Scientist: How does a small helical binder hold a surface where charged side chains sit among aromatic rings and exposed strands? The target is a BON domain-containing protein from Paraburkholderia.

Target sequence: MTEASGGMTAPINPKDNFALRRRVYAAIAQHKEINAGNISVVVKRGVVTLDGTVADASQVGEATEITKGVPGVTSVTNRLTVKKPFGSQ

Starting minibinder, 71 residues: SPYSPSFIKLKIENHRLNELLARRKKVSEDTKDDLGMAMDMAADIVDDGGDEKKGKRILRRSIRIIKRLLN

Here is the predicted structure of the unmutated complex.
């Protein structure tokens, strides 16, 4: 977004991936029904990979759509699975 | 999935610990950034066809350091 002309003489700054990952986690965390603490978010050059578990199948798509809406995300690779409760249904 | 279950587990533990670390006002932002980037570095190594063992070592080291800072 803010591609300022000054100061970009260094190699790619790993902090750019880190900053986008933090924005993705913050976006997911705004949705209280989703436990972001069970999701691993990896960002590389605008491509976001989601790993881990969610509570149900609808949350797989929901987390993906939330992530796509974050500025700086160019694509999402969804690897989320649904966590099966132990000893329940 | 290209990541093993144990690698994913380490990434999730790293995330949870970094969320706690982010709340520690006495830890510098540079330290938080460096430790937080371990997840990104480990994933890059594995995604570039690298050894998952190396990625796991990075994540385990970061986890140990964060736990010491939170203690």
């Amino acid at each position: 977004m803010t591609e300022a002309s000054g100061g970009m003489t260094a190699p790619i700054n790993p902090k750019d991936n880190f900053a986008l990952r933090r924005r993705v986690y913050a976006a997911i965390a705004q949705h209280k029904e989703i436990n972001a603490g069970n999701i691993s978010v990896v960002v590389k050059r605008g491509v976001v990979t989601l790993d881990g578990t969610v509570a149900d199948a609808s949350q797989v798509g929901e987390a993906t759509e939330i992530t796509k809406g974050v500025p700086g995300v160019t694509s999402v690779t969804n690897r989320l699975t649904v966590k099966k409760p132990f000893g329940s249904q | 999935s290209p990541y093993s279950p144990s690698f994913i587990k380490l990434k999730i533990e790293n995330h949870r610990l970094n969320e706690l670390l982010a709340r520690r006002k006495k830890v510098s932002e540079d330290t938080k950034d460096d430790l937080g980037m371990a997840m990104d570095m480990a994933a890059d190594i594995v995604d570039d066809g690298g050894d998952e063992k190396k990625g796991k070592r990075i994540l385990r080291r970061s986890i140990r350091i964060i736990k010491r800072l939170l203690n």

Colleague: It has to cover nonpolar patches without stranding charges away from water or a partner. All the structures and binding outcomes here come from computation rather than measurement.

Scientist: The first trial swaps three binder residues: Tyr3Trp, Asp30Gln and Asp40Met. Tyr3 rests on target Asp51, Asp30 has no stable partner, and Asp40 forms a salt bridge with target Arg21. Does this weaken or strengthen binding?

Colleague: It weakens predicted binding, leaving no reliable placement on the target. Losing the salt bridge may matter, but the swaps can't be judged separately.

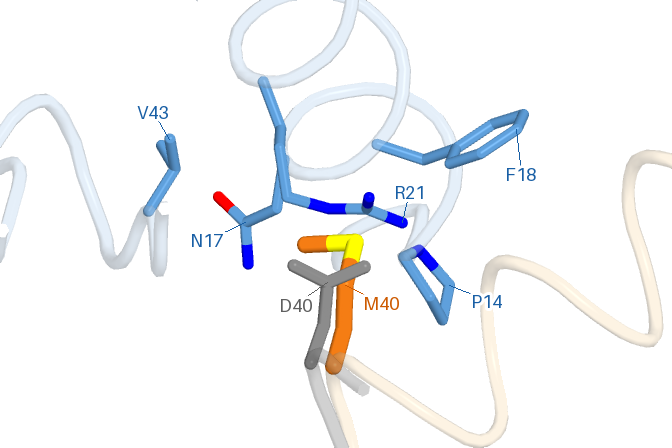
Asp40Met overlaid on the earlier pose, with the old side chain gray, the new one orange, and target residues including Phe18 and Arg21 blue. Only one of the repeated predictions is pictured each time, with dashes for its possible hydrogen bonds; the text goes by what most predictions agree on, which may be fewer bonds.

Scientist: Binder Arg16 hydrogen-bonds to target Asn38 and the Gly37 backbone, while binder Asp48 grazes target Lys44. Is binding gained or reduced with Arg16Tyr, Asp30Asn and Asp48Gln?

Colleague: Reduced, in the prediction, and the binder's position becomes uncertain. Tyrosine probably can't reproduce arginine's spread of hydrogen bonds.

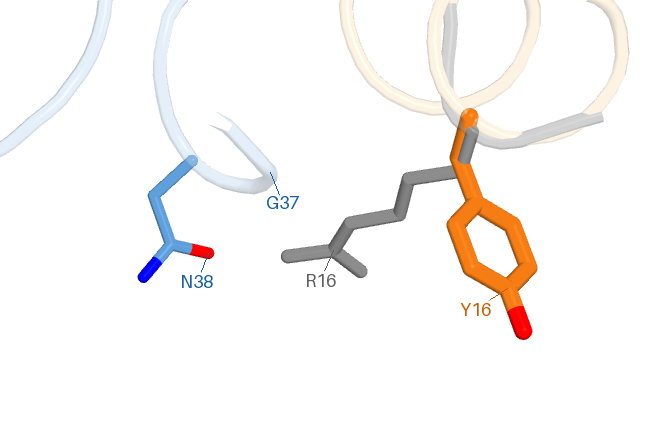
Arg16Tyr on the earlier pose, beside target Gly37 and Asn38.

Scientist: Binder Pro2 lies against target Arg79, Gly36 hydrogen-bonds through its backbone to target Arg21, and Asp47 brushes target Lys44. Could Pro2Ile, Gly36Ala and Asp47Ala cost some grip?

Colleague: Yes, the modelled grip loosens. No dependable complex emerges, so there are no new contacts to explain why.

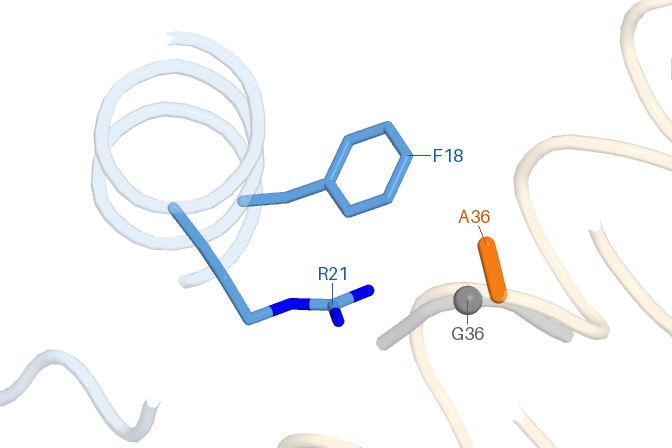
Gly36Ala near target Phe18 and Arg21.

Scientist: What's your verdict on Pro2Asp, Ile8Leu and Asp40Ser: help, hindrance or neither? Ile8 sits against target Asp51.

Colleague: A predicted hindrance, with no settled binding arrangement. Serine lacks the charge that pairs with target Arg21, which is one possible cause.

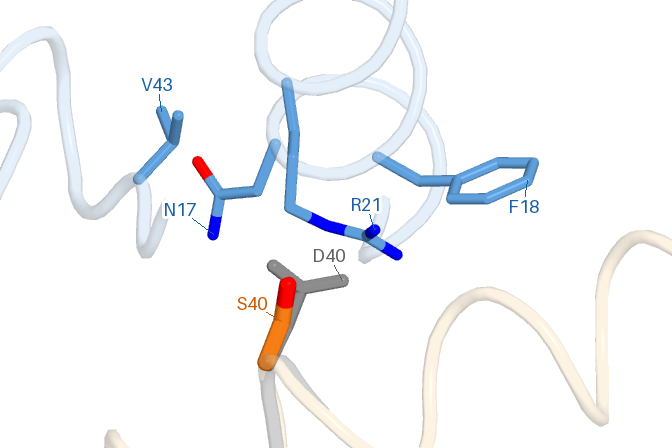
Asp40Ser on the earlier pose, near target Asn17, Phe18 and Arg21.

Scientist: Do Ser6Glu, Lys11Leu and Asp47Ser make a better or worse binder? Ser6 has no steady contact, and Lys11 lies across target Ser40 and Val42 while pairing with Asp51.

Colleague: A far better one, as predicted, and it becomes the working design. Ser47 hydrogen-bonds to target Lys44, Leu11 only skims target Ser40 and Val42, and Glu6 stays free. Binder Asp40 also settles against target Asn17 and Phe18. Leucine may suit the partly nonpolar strand better than a charge does, though no swap earns the credit alone.

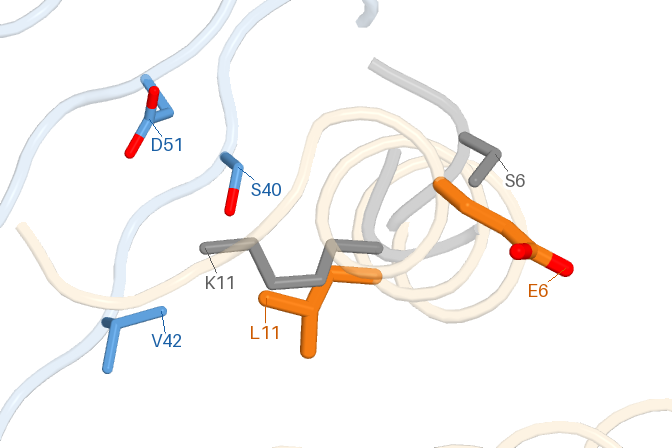
Lys11Leu and Ser6Glu, with target Ser40, Val42 and Asp51.

Scientist: In that design, binder His15 leans on target Tyr25, and Arg16 on target Gly37. How do Leu11Ile, His15Tyr and Arg16His alter recognition?

Colleague: Predicted recognition worsens sharply, and the binder has no clear seat. Tyrosine might crowd position 15, or histidine might fall short at 16.

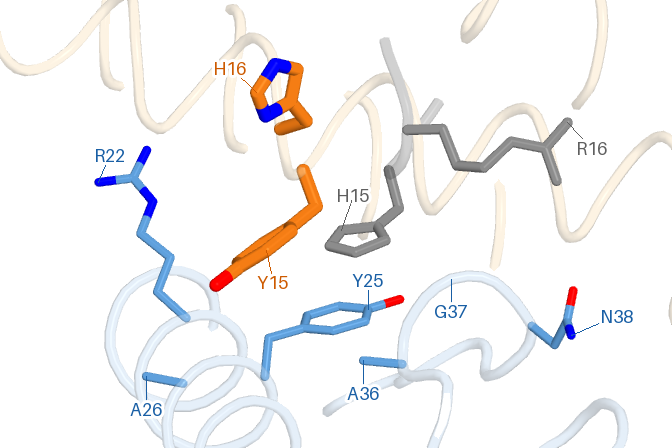
His15Tyr and Arg16His near target Tyr25, Gly37 and Asn38.

Scientist: Does Gly36Asp alone weaken or strengthen binding? The glycine offers just its backbone hydrogen bond to target Arg21.

Colleague: It strengthens computed binding and joins the working design. Asp36 keeps that bond, lies against target Phe18, and forms salt bridges with target Arg21 and Arg22. A carboxylate between two positive side chains likely explains the gain.

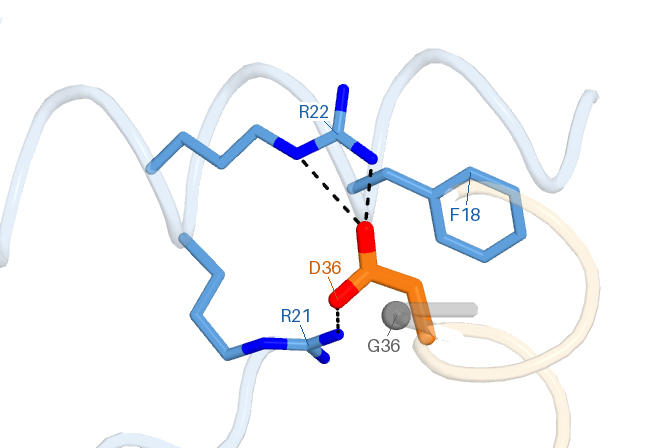
Gly36Asp with target Phe18, Arg21 and Arg22.

Scientist: Is binding gained or reduced with Tyr3Phe, Leu11Ala and Asp40Gly? Tyr3 and Leu11 lightly touch the target's strands, while Asp40 meets target Phe18 and Arg21.

Colleague: Greatly reduced, by prediction, with no trustworthy fit. Each swap removes atoms, so lost packing and the lost charge pair are both plausible causes.

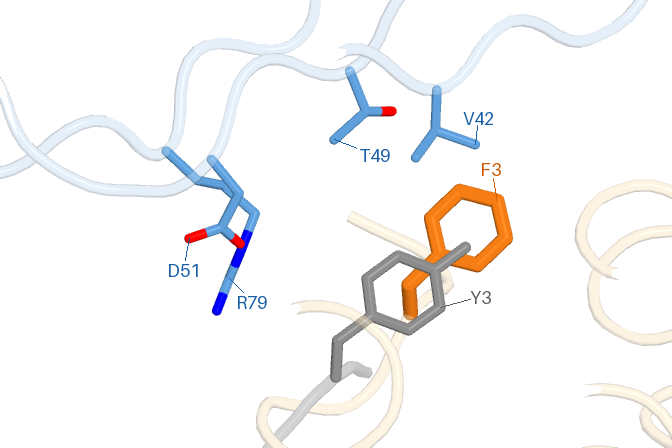
Tyr3Phe near target Val42, Thr49, Asp51 and Arg79.

Scientist: Could Leu11Met and His15Met cost some grip? They replace the residues beside target Val42 and Tyr25, respectively.

Colleague: Yes, the expected grip loosens badly, and the docking becomes doubtful. Flexible methionines may define the surface less well than a branched chain and a ring.

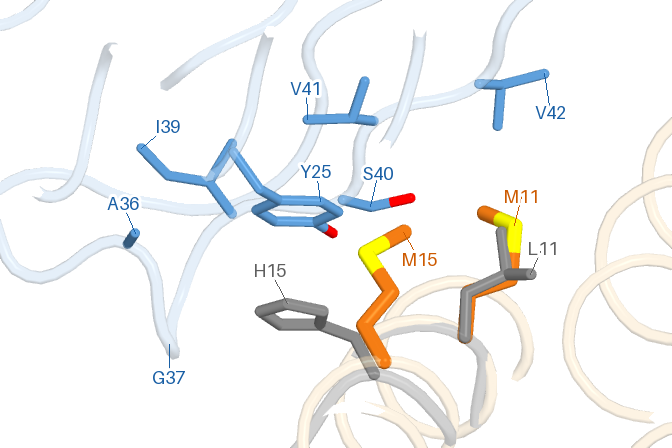
His15Met and Leu11Met on the earlier pose, near target Tyr25, Ser40 and Val42.

Scientist: Binder Lys9 has no lasting contact, while Glu29 forms a salt bridge with target Arg22. Are Lys9Arg and Glu29Lys a help, a hindrance or neither?

Colleague: A predicted help, and both are carried forward. Neither new residue holds the target steadily. Binder Asp40 gains packing against target Arg21, but the Glu29 bridge disappears, as does one from binder Asp33 to target Lys15. The contacts don't readily explain this gain.

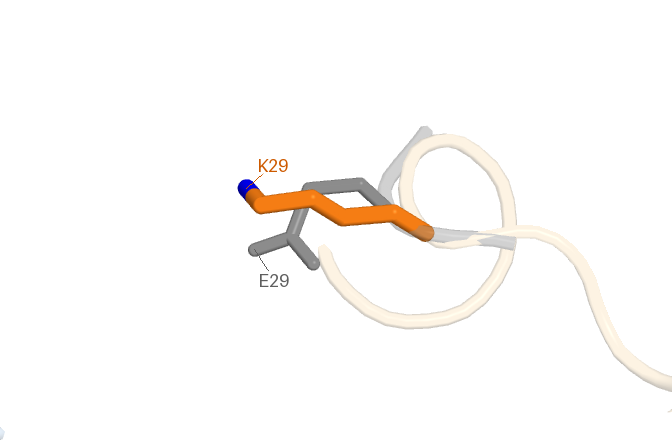
Glu29Lys, with the old binder laid onto the new pose and no target residue close enough to draw.

Scientist: Do Arg16Tyr, Met39Leu and Met41Ile make a better or worse binder? Arg16 bonds to target Gly37 and Asn38, Met39 rests on target Arg21, and Met41 has no regular partner.

Colleague: A far worse one in the model, with no convincing placement. Arg16Tyr again accompanies a loss, suggesting its hydrogen bonds matter, though it has company both times.

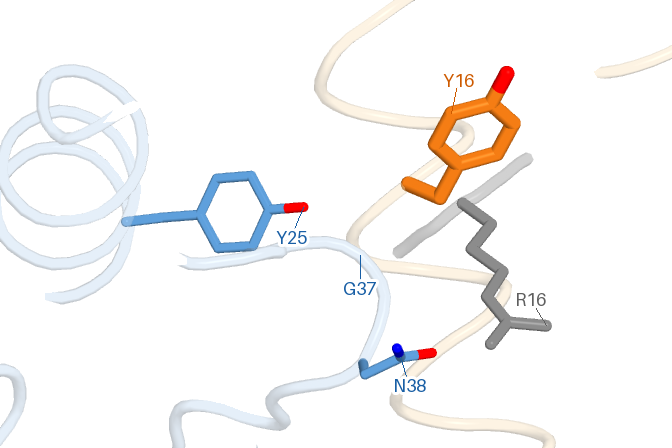
Arg16Tyr near target Tyr25, Gly37 and Asn38.

Scientist: How do Ile8Val and Asp36Thr alter recognition? Ile8 contacts target Asp51, and Asp36 bridges target Arg21 and Arg22.

Colleague: Modelled recognition worsens greatly. Val8 still meets target Asp51, and Thr36 keeps the backbone bond and the contact with target Phe18, but both its salt bridges vanish. That points to the charge at 36, although the smaller valine may contribute.

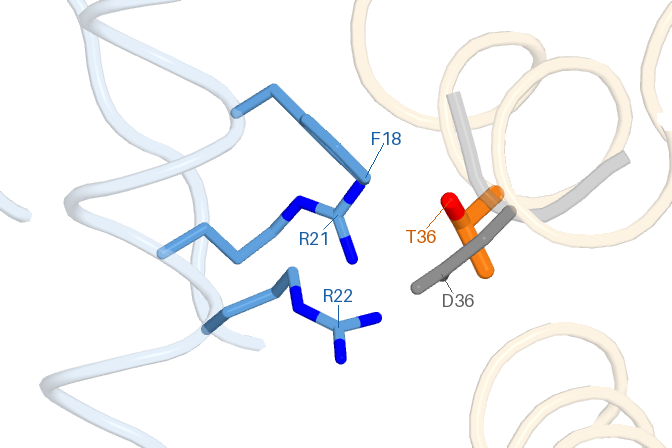
Asp36Thr with target Phe18, Arg21 and Arg22.

Scientist: Do Leu11Ile, Arg24Ser and Ile45Ala weaken or strengthen binding? Leu11 just grazes target Ser40 and Val42, and the other two make no steady contact.

Colleague: They strengthen predicted binding, and the working design takes all three. Ile11 sits snugly on those two residues, and binder Tyr3 gains target Thr49, though Ser47 loses its bond to target Lys44. Isoleucine's branch near the backbone may fit the strand better. The earlier loss involving Leu11Ile may therefore reflect its companions, His15Tyr and Arg16His.

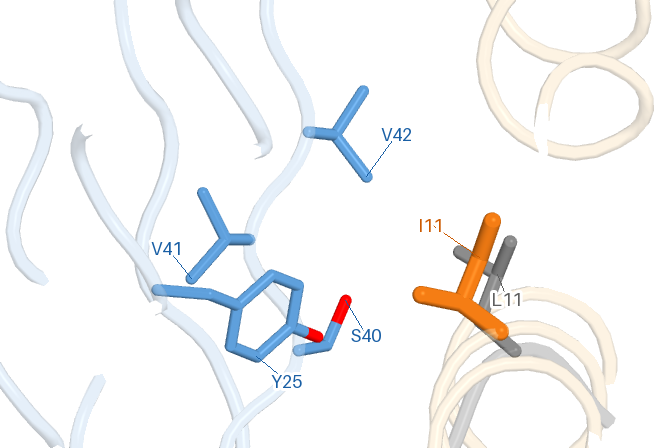
Leu11Ile near target Tyr25, Ser40 and Val42.

Scientist: Is binding gained or reduced with Ile8Lys alone, where the isoleucine lies against target Asp51?

Colleague: Steeply reduced, the prediction says, with no well-defined complex. A nearby acid doesn't guarantee a useful salt bridge. This spot probably needs isoleucine's shape and nonpolar bulk.

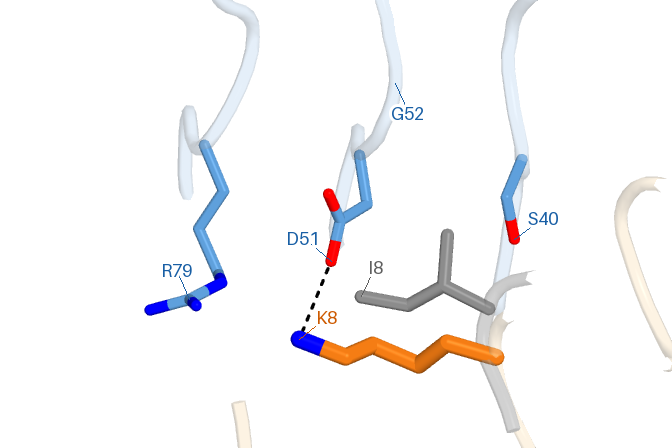
Ile8Lys near target Ser40, Asp51 and Arg79.

Scientist: Could Ile8Gln, Asp40Ser and Val46Trp cost some grip? Besides Ile8's contact, Asp40 now touches target Asn17, Phe18 and Arg21, and Val46's backbone hydrogen-bonds to target Lys44.

Colleague: Yes, the computed grip loosens severely, leaving the placement unresolved. Lost packing at 8, lost charge at 40 or added bulk at 46 could each be responsible.

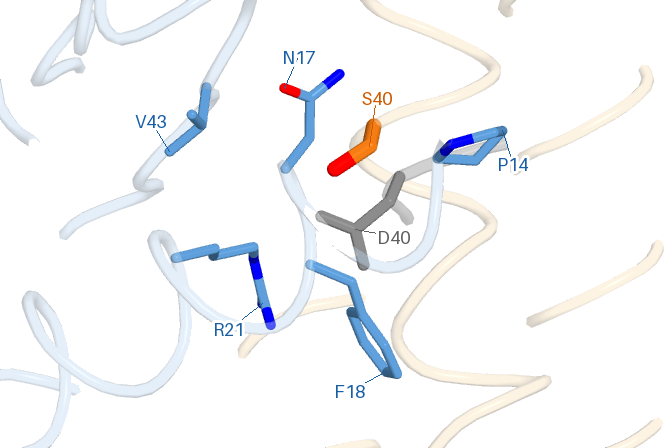
Asp40Ser near target Asn17, Phe18 and Arg21.

Scientist: What's your verdict on Phe7Leu with Ile12Glu? Phe7 brushes target Val42, and Ile12 covers target Asn38, Ile39 and Ser40.

Colleague: A large predicted hindrance, without a credible bound position. Glutamate at 12 would probably bury a charge with no partner to offset the cost.

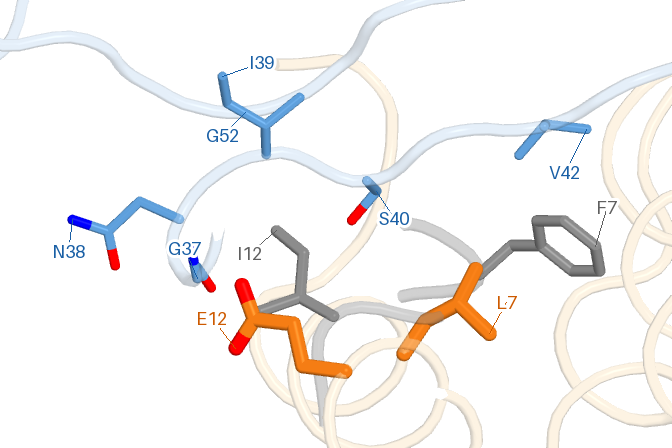
Ile12Glu and Phe7Leu, with target Asn38, Ile39, Ser40 and Val42.

Scientist: Do Ile8Leu and Ile11Tyr make a better or worse binder? Together those isoleucines cover target Asp51, Ser40 and Val42.

Colleague: Much worse, as modelled, and its orientation is uncertain. Tyrosine may be too large at 11, while leucine changes the branching at 8.

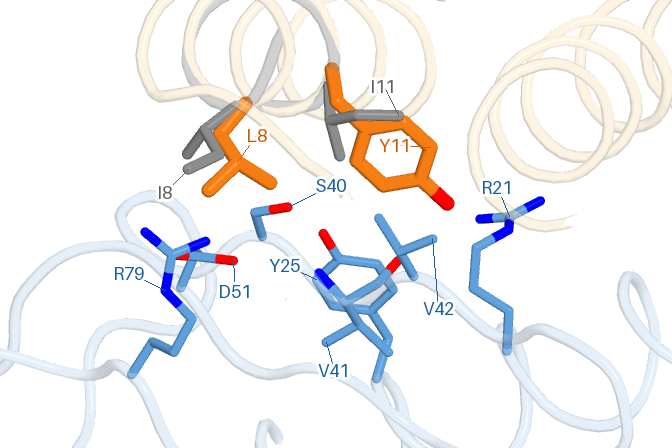
Ile11Tyr and Ile8Leu on the earlier pose, near target Ser40, Val42 and Asp51.

Scientist: How do Tyr3Gly, Arg16His and Asp40Tyr alter recognition? Tyr3 lies on target Val42 and Thr49, Arg16 holds target Gly37 and Asn38, and Asp40 pairs with target Arg21.

Colleague: Predicted recognition falls a long way, with no reliable arrangement. The swaps likely disturb three separate footholds at once.

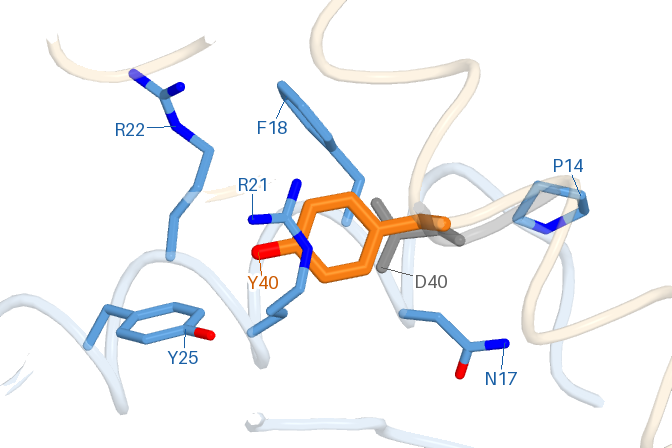
Asp40Tyr on the earlier pose, near target Asn17, Phe18 and Arg21.

Scientist: Do Tyr3Gln, Asp36Glu and Asp48Gln weaken or strengthen binding? Tyr3 has those same contacts, Asp36 bridges target Arg21 and Arg22, and Asp48 now has no steady partner.

Colleague: They greatly weaken expected binding, and no clear fit appears. Glutamate keeps the charge but may overreach, or the missing ring at 3 may be the problem.

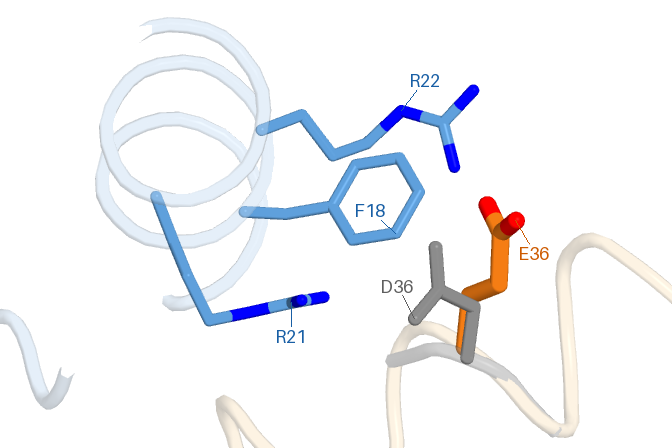
Asp36Glu on the earlier pose, with target Phe18, Arg21 and Arg22.

Scientist: Which design comes out best overall?

Colleague: The one carrying Ser6Glu, Lys9Arg, Lys11Ile, Arg24Ser, Glu29Lys, Gly36Asp, Ile45Ala and Asp47Ser. It is predicted to bind far better than the start, with a confidently modelled interface.

Final sequence: SPYSPEFIRLIIENHRLNELLARSKKVSKDTKDDLDMAMDMAADAVSDGGDEKKGKRILRRSIRIIKRLLN

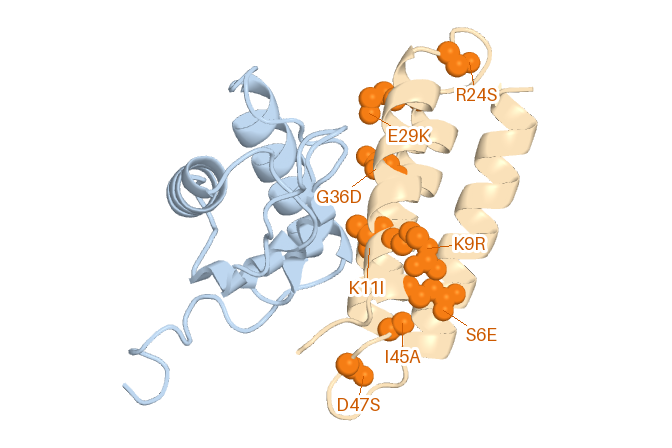
The whole final complex, with the target pale blue, the binder pale orange, and side chains that differ from the start as orange spheres.

Scientist: So what does this target want from a binder?

Colleague: The predictions favor short acidic side chains on the binder's second helix: Asp36 pairing with target Arg21 and Arg22, and Asp40 with target Arg21, both resting on target Phe18. Asp36 has the cleanest support, because it helps as a lone swap. Binder Met37 and Met39 add packing around them.

On the first helix, they favor branched nonpolar residues, with Ile8, Ile11 and Ile12 covering the target's strands. Alongside, binder His15 meets target Tyr25, and Arg16 hydrogen-bonds to target Gly37 and Asn38. At the edges, binder Pro2 and Tyr3 supply packing, and the Val46 backbone holds target Lys44.

They disfavor charge in the isoleucine patch, a bulky ring at 11, neutral replacements for Asp36 or Asp40, and the replacements tried for Tyr3, His15 and Arg16. Apart from Ile8Lys, those warnings rest on combined swaps, so they are less certain for any one position.